# Questions and answers on a minibinder for an Acinetobacter VOC family protein

The target is a VOC family protein from Acinetobacter; the sequence shown may be one domain of it.

Target sequence: MRTRPRYFIYKGNLADMSNCFHLAYNVRDLNQCRDFYTKVLGCIEGRSTKTWIDLNFFGHQLSLHLGEPFSVSNTGLVDKYKVPMPHLGLILPMKEWEKLAQNLVAHHIQFIIPPSIRFKGKPGEQAIMFFSDPSGNPIEIKGFSNMTSIFAK

Starting binder, the first incumbent: MKIDSSKYKGPGFKPFLPLLQVLVSLRGFSEEEANEIIGKFLEKNPEARKALSALISALEKGIDEEELRERIIELQKVLIELLLKEADEERR

Computed backbone of the complex, before any changes:
């Protein structure tokens, strides 16, 4: 019996072996949130039924279920903002973050924390924006110019 | 034409407000500075001003609100990109 050369075995997509995050939460109106996540945030719809939908959320799996959303409360101040808890967070490269911010502004999104860039032009350059989906689920999108800075001390 | 954010307060679709918001939020201009930049930009691009105004007029008449909103949003995305490019070049 012949074994394949190592290069033929490598034909598989390495992304098929990667881990991804999974999160699920309730929304009050599945169709309204389907439109928000796909048309405004650019998620890709996967499987769905009348009561739930799976989304490709920037390479992670987000599942929306029809029901009462979780309770949200604010922290004390983190920097100068009260932060909604719990929340979904995503970190993007700065160019993708800015493109998403422009799209959200064009859609008249009401921000909890409006788009802003801190330490512009410096190694620690980062951006933030914070908003809610139509059911009140909080979402934070961060942007970094240097992705290795995400875990800097 | 000058954009007065107070003139567009209240519910509904505000077609010129996104231009103001990106200059203020993403580039740090004051509202007065942003309005001056937008005014110059729209003077240089009268077809864009006319197209946006026509789409808003149709929306106010109740014509197919959802499809019309999508067309307005797509135009706004293009205008935002051009506006920010022009604003960035003037800062140099």

Structures and binding outcomes here are all computed, not measured, so experiments could tell a different story.

## 1. P15A with F16Y

Problem: Does the P15A, F16Y variant show enhanced predicted affinity over the incumbent?

Solution: Yes, enhanced in the model, and both replacements are carried forward. Positions 15 and 16 lie in the binder's helix 1, and neither touches the target before or after. The changes appear elsewhere: the binder's S25 now hydrogen-bonds to the backbone of the target's P115, and Q76 to the target's H108. In exchange, F13 and K14 lose their packing on H108, and L26 trades P115 for Q102. The gain may come from these indirect shifts, but the contacts cannot divide credit between the two replacements.

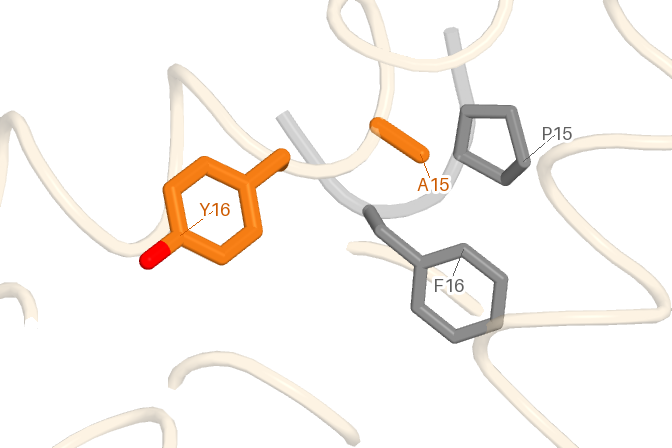
Close-up of P15A and F16Y, old side chains gray and new ones orange; target residues would be blue, but none is close enough to be drawn. In every panel, a dashed line is a polar contact in that particular model; the discussion ignores those that don't recur across predictions.

## 2. L59Y with V78A

Problem: Answer with up, down, or flat: how does the L59Y, V78A variant affect predicted binding?

Solution: Up, by the model's estimate, so both replacements join the incumbent. Position 59, in helix 3, packs against the target's H108 as leucine and still does as tyrosine. An aromatic ring may be the better partner for histidine. V78, in helix 4, has no steady target contact, and neither does A78. Nearby, K77 begins packing on the target's N103, while L26 loses Q102 and Q76 loses its hydrogen bond to H108. Credit stays shared.

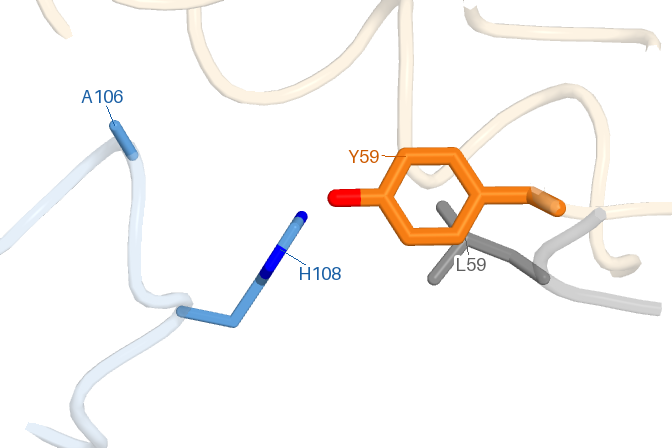
Close-up of L59Y with the target's A106 and H108.

## 3. L26R with E81K

Problem: I hope you don't mind my asking, but does pairing L26R with E81K reduce how well the binder is predicted to hold onto the target?

Solution: Yes, the predicted hold is greatly reduced, and the incumbent stays. L26, in helix 1, packs on the target's W97; E81, in helix 4, only grazes Q102. With both replaced, the model finds no placement it trusts, so the new contacts cannot be read. A charged arginine is probably a poor substitute for an apolar side chain against tryptophan, though E81K may share the blame.

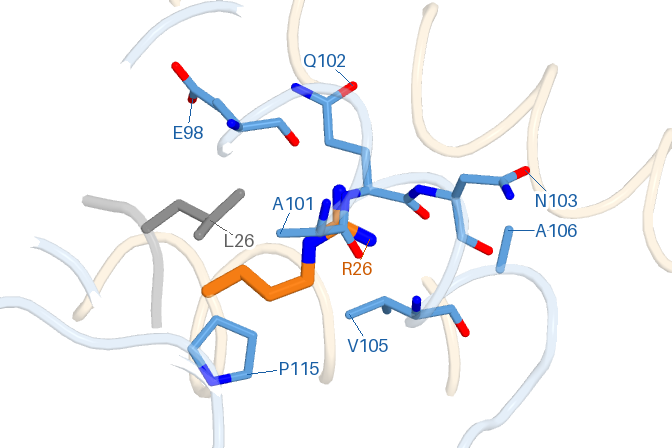
Close-up of L26R laid onto the earlier design's pose, with the target's E98, A101, Q102, N103, V105, A106 and P115.

## 4. K2D with I73E

Problem: Does the K2D, I73E variant show enhanced predicted affinity over the incumbent?

Solution: No, the model has it far diminished, and neither replacement is kept. I73, in helix 4, packs on the target's H107, whereas K2, in the loop before helix 1, has no steady contact. The variant gives no dependable pose. Glutamate brings charge to a spot held by an apolar side chain, which may be the trouble, but K2D changes at the same time.

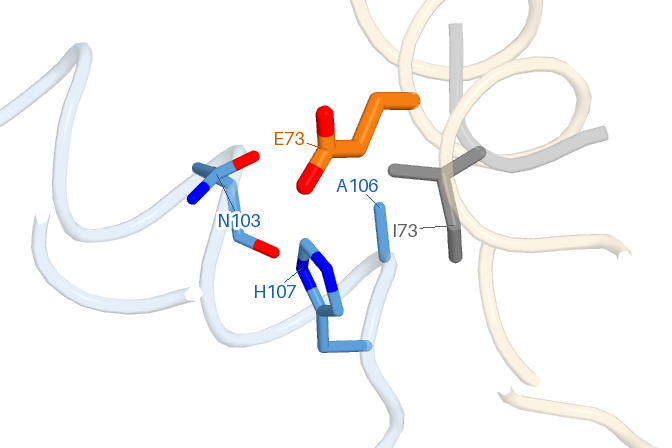
Close-up of I73E laid onto the earlier design's pose, with the target's N103, A106 and H107.

## 5. L26V with E81R

Problem: Answer with up, down, or flat: how does the L26V, E81R variant affect predicted binding?

Solution: Down, and by a wide margin in the model; the incumbent is unchanged. L26 packs on the target's W97, and E81 lies lightly beside Q102. Once again, no reliable pose emerges. Valine is apolar like leucine but smaller, so it may fill the space by W97 less well. E81R also reverses a charge, and this variant cannot separate the two effects.

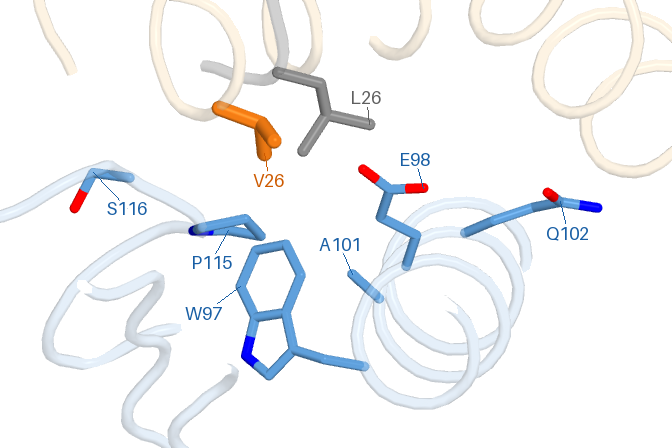
Close-up of L26V with the target's W97, E98, A101, Q102, P115 and S116.

## 6. A15P

Problem: I hope you don't mind my asking, but does A15P reduce how well the binder is predicted to hold onto the target?

Solution: Yes, the predicted hold is much reduced, so alanine remains. This replacement restores the starting residue at position 15 while leaving the other gains in place. Neither alanine nor proline touches the target there, yet the whole pose shifts and the binder's E66 loses its salt bridge with the target's K39. Proline's rigid ring may suit this stretch of helix 1 less well than alanine does.

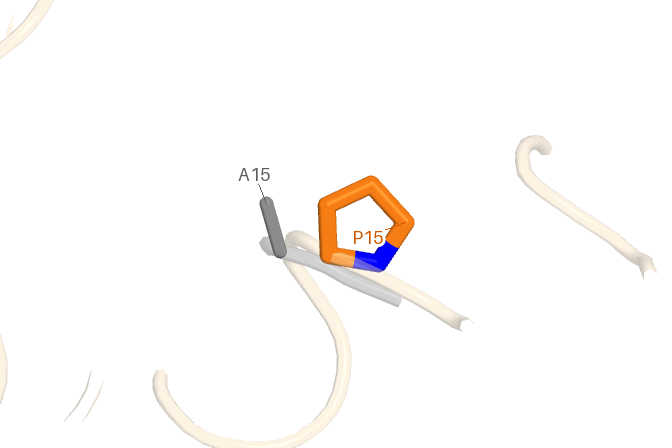
Close-up of A15P, with no target residue close enough to be drawn.

## 7. M1K

Problem: Does the M1K variant show enhanced predicted affinity over the incumbent?

Solution: No, it is far diminished in the model, and M1 stays. This first residue, in the binder's opening loop, makes only slight contact with the target's K80, Y81 and S116. With lysine there, the predicted pose is no longer trustworthy. A positive charge near the target's own K80 could be repelled, although so large a drop from so light a contact is not fully explained.

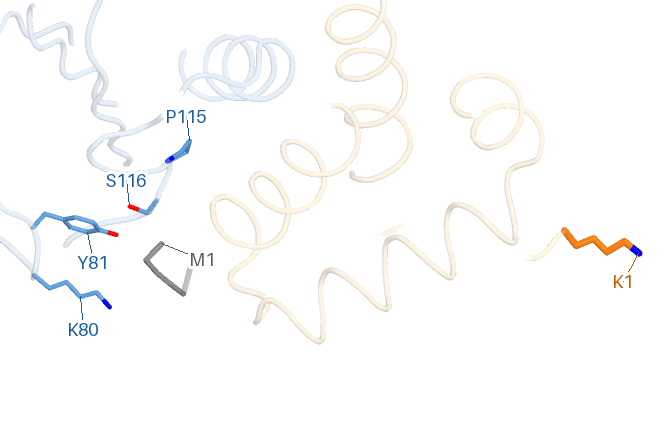
Close-up of M1K laid onto the earlier design's pose, with the target's K80, Y81, P115 and S116.

## 8. E81D

Problem: Answer with up, down, or flat: how does the E81D variant affect predicted binding?

Solution: Down, plainly though not drastically by the model's reckoning, so E81 is retained. Glutamate in helix 4 only brushes the target's Q102. The shorter aspartate keeps the negative charge and even forms a salt bridge with the target's K99. That looks like a gain, so the contacts do not explain the weaker prediction. An added salt bridge is no guarantee of a better design.

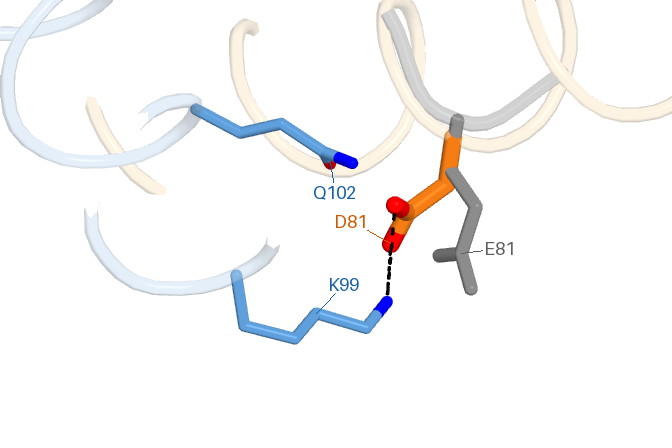
Close-up of E81D with the target's K99 and Q102.

## 9. M1R with R27N

Problem: I hope you don't mind my asking, but does combining M1R with R27N reduce how well the binder is predicted to hold onto the target?

Solution: Yes, the predicted hold is greatly reduced, and both replacements are dropped. R27, in helix 1, forms a salt bridge with the target's E98; M1 lightly touches K80, Y81 and S116. The variant has no pose worth trusting. Neutral asparagine cannot form that salt bridge, a likely cost. Yet M1K alone already fares far worse, so M1R may account for much of the drop.

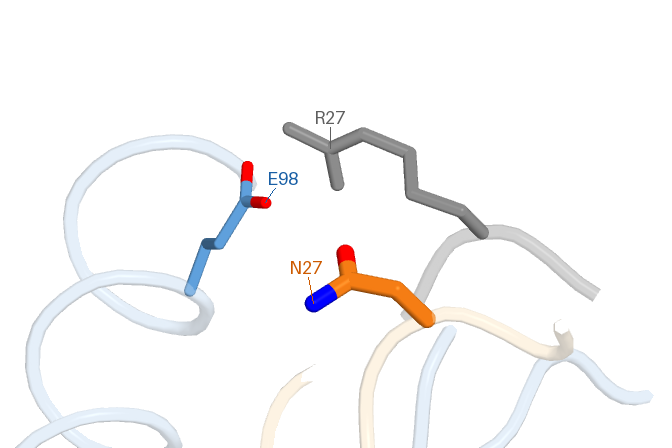
Close-up of R27N laid onto the earlier design's pose, with the target's E98.

## 10. P18S

Problem: Does the P18S variant show enhanced predicted affinity over the incumbent?

Solution: No, the model rates it far diminished, and P18 stays. This helix 1 proline packs on the target's V105 and H108. Serine leaves the model without a settled pose. Being smaller and polar, it probably offers V105 a poorer surface than proline does.

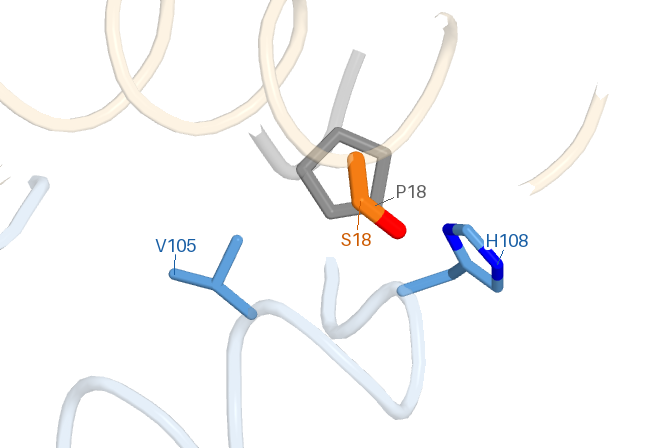
Close-up of P18S with the target's V105 and H108.

## 11. I80M

Problem: Answer with up, down, or flat: how does the I80M variant affect predicted binding?

Solution: Down, a large fall in the model, and isoleucine is kept. I80, in helix 4, packs on the target's Q102. With methionine, no confident placement survives. Both side chains are apolar, so polarity is not the issue; the difference in shape may be, but the contacts do not settle it.

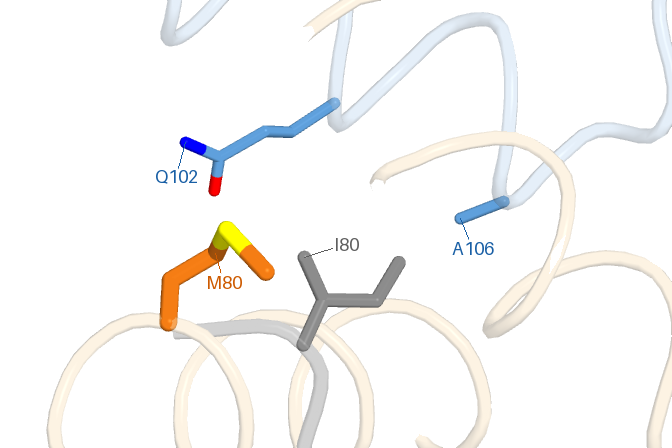
Close-up of I80M laid onto the earlier design's pose, with the target's Q102 and A106.

## 12. S25I with I73K

Problem: I hope you don't mind my asking, but does joining S25I to I73K reduce how well the binder is predicted to hold onto the target?

Solution: Yes, the predicted hold is much reduced, and the incumbent stands. S25, in helix 1, packs on the target's P115 and hydrogen-bonds to its backbone, while I73 packs on H107. The variant's pose is unreliable. Isoleucine's side chain cannot make that hydrogen bond, and lysine puts a charge where an apolar group sat. Either could plausibly hurt, and they are not separated.

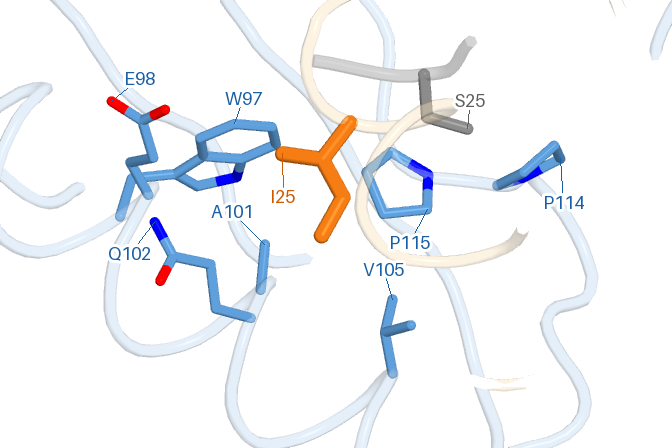
Close-up of S25I laid onto the earlier design's pose, with the target's W97, E98, A101, Q102, V105, P114 and P115.

## 13. L82K

Problem: Does the L82K variant show enhanced predicted affinity over the incumbent?

Solution: Yes, enhanced by the model's estimate, and K82 is carried forward. Position 82 is in helix 4, but neither leucine nor lysine has a steady contact with the target. The contacts therefore do not explain the gain. All that can be said is that a charged side chain is tolerated here, away from the interface.

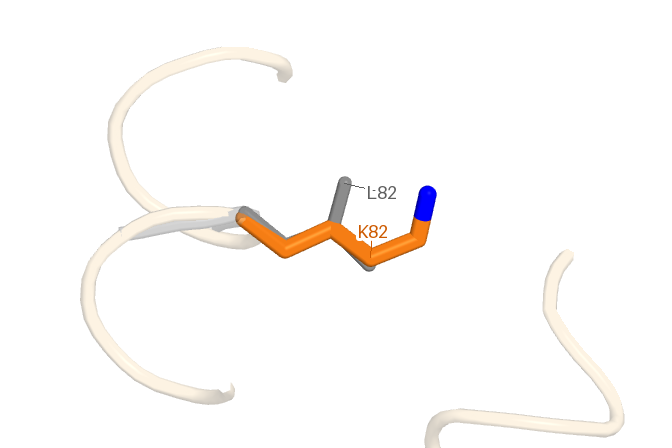
Close-up of L82K, with no target residue close enough to be drawn.

## 14. L26E

Problem: Answer with up, down, or flat: how does the L26E variant affect predicted binding?

Solution: Down, very far in the model, so leucine stays. L26 now packs on the target's W97 and A101, and glutamate leaves no dependable pose. A negative charge is likely a poor match for these largely apolar neighbors. Because this replacement stands alone, it ties a large predicted loss to position 26 itself.

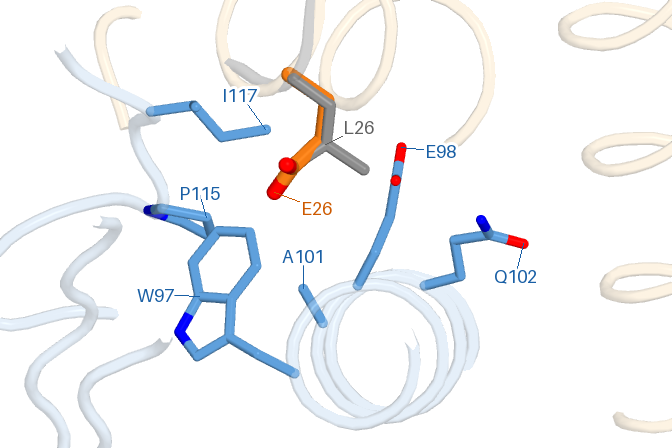
Close-up of L26E laid onto the earlier design's pose, with the target's W97, E98, A101, Q102, P115 and I117.

## 15. K14S with I73H

Problem: I hope you don't mind my asking, but does putting K14S together with I73H reduce how well the binder is predicted to hold onto the target?

Solution: Yes, the predicted hold is greatly reduced, and neither replacement is adopted. K14, in helix 1, packs on the target's H108 and hydrogen-bonds to it through its own backbone; I73 packs on H107. The variant's pose cannot be trusted. Serine is much smaller than lysine and histidine more polar than isoleucine, so packing may suffer at both places, in unknown shares.

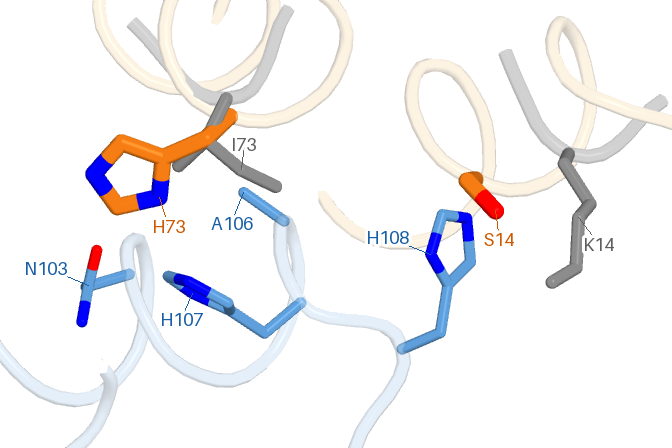
Close-up of K14S and I73H laid onto the earlier design's pose, with the target's N103, A106, H107 and H108.

## 16. K2R

Problem: Does the K2R variant show enhanced predicted affinity over the incumbent?

Solution: No, comparable in the model, and the incumbent keeps K2. Lysine in the opening loop merely skims the target's P114, and arginine has no steady contact. Both are positively charged, which may be why so little changes.

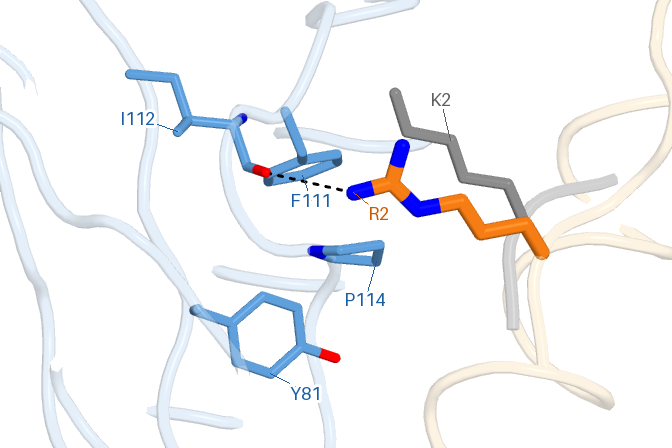
Close-up of K2R with the target's Y81, F111, I112 and P114.

## 17. P18S with K77P

Problem: Answer with up, down, or flat: how does the P18S, K77P variant affect predicted binding?

Solution: Down, by a large predicted margin, and the incumbent remains. P18 packs on the target's V105 and H108; K77, in helix 4, packs on N103 and hydrogen-bonds to it. No reliable pose results. Proline lacks lysine's amine, so that hydrogen bond is probably lost, but P18S alone is already far worse and K77P's share is unknown.

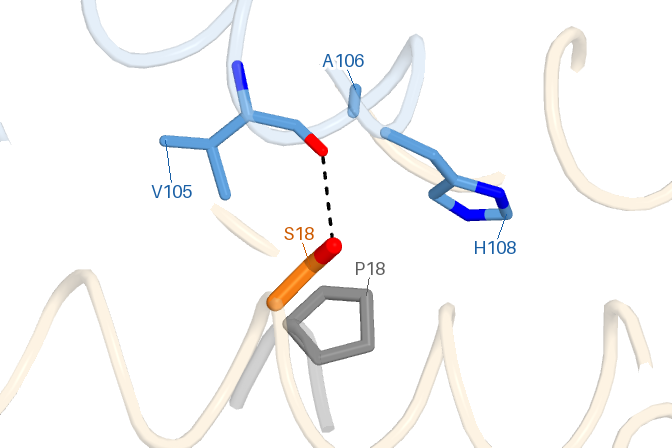
Close-up of P18S with the target's V105, A106 and H108.

## The final design

The overall best is the variant from section 13, carrying P15A, F16Y, L59Y, V78A and L82K. It is predicted to bind far better than the starting design, with a confident modelled interface.

Final binder: MKIDSSKYKGPGFKAYLPLLQVLVSLRGFSEEEANEIIGKFLEKNPEARKALSALISAYEKGIDEEELRERIIELQKALIEKLLKEADEERR

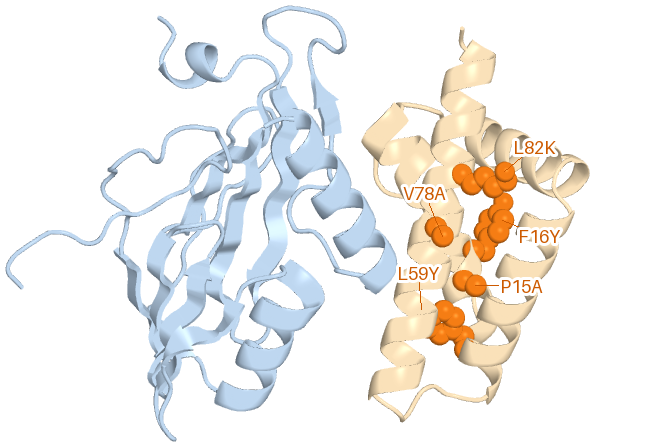
The whole final complex, target pale blue and binder pale orange, with side chains that differ from the start as orange spheres.

## What does this target want from a binder?

The predictions favor apolar side chains from helices 1 and 4 against the target's helical surface. L26 meets W97 and A101, and arginine, valine and glutamate all fare far worse there, though only glutamate is tested alone. P18 suits V105 and H108 better than serine, and I80 suits Q102 and A106 better than methionine. I73 beside H107 looks best left apolar, but its charged or polar replacements always come with a second change.

Around this core, R27 pairs with E98, E66 with K39, and K77 with N103. Keeping these partners seems sensible, though none is tested alone. Tyrosine at 59 is a reasonable choice facing H108, its credit shared with V78A.

The predictions advise against lysine at position 1, proline at 15 and aspartate at 81, even where contacts are slight or a new salt bridge appears. Away from the interface, K82 is favored for reasons the contacts do not show.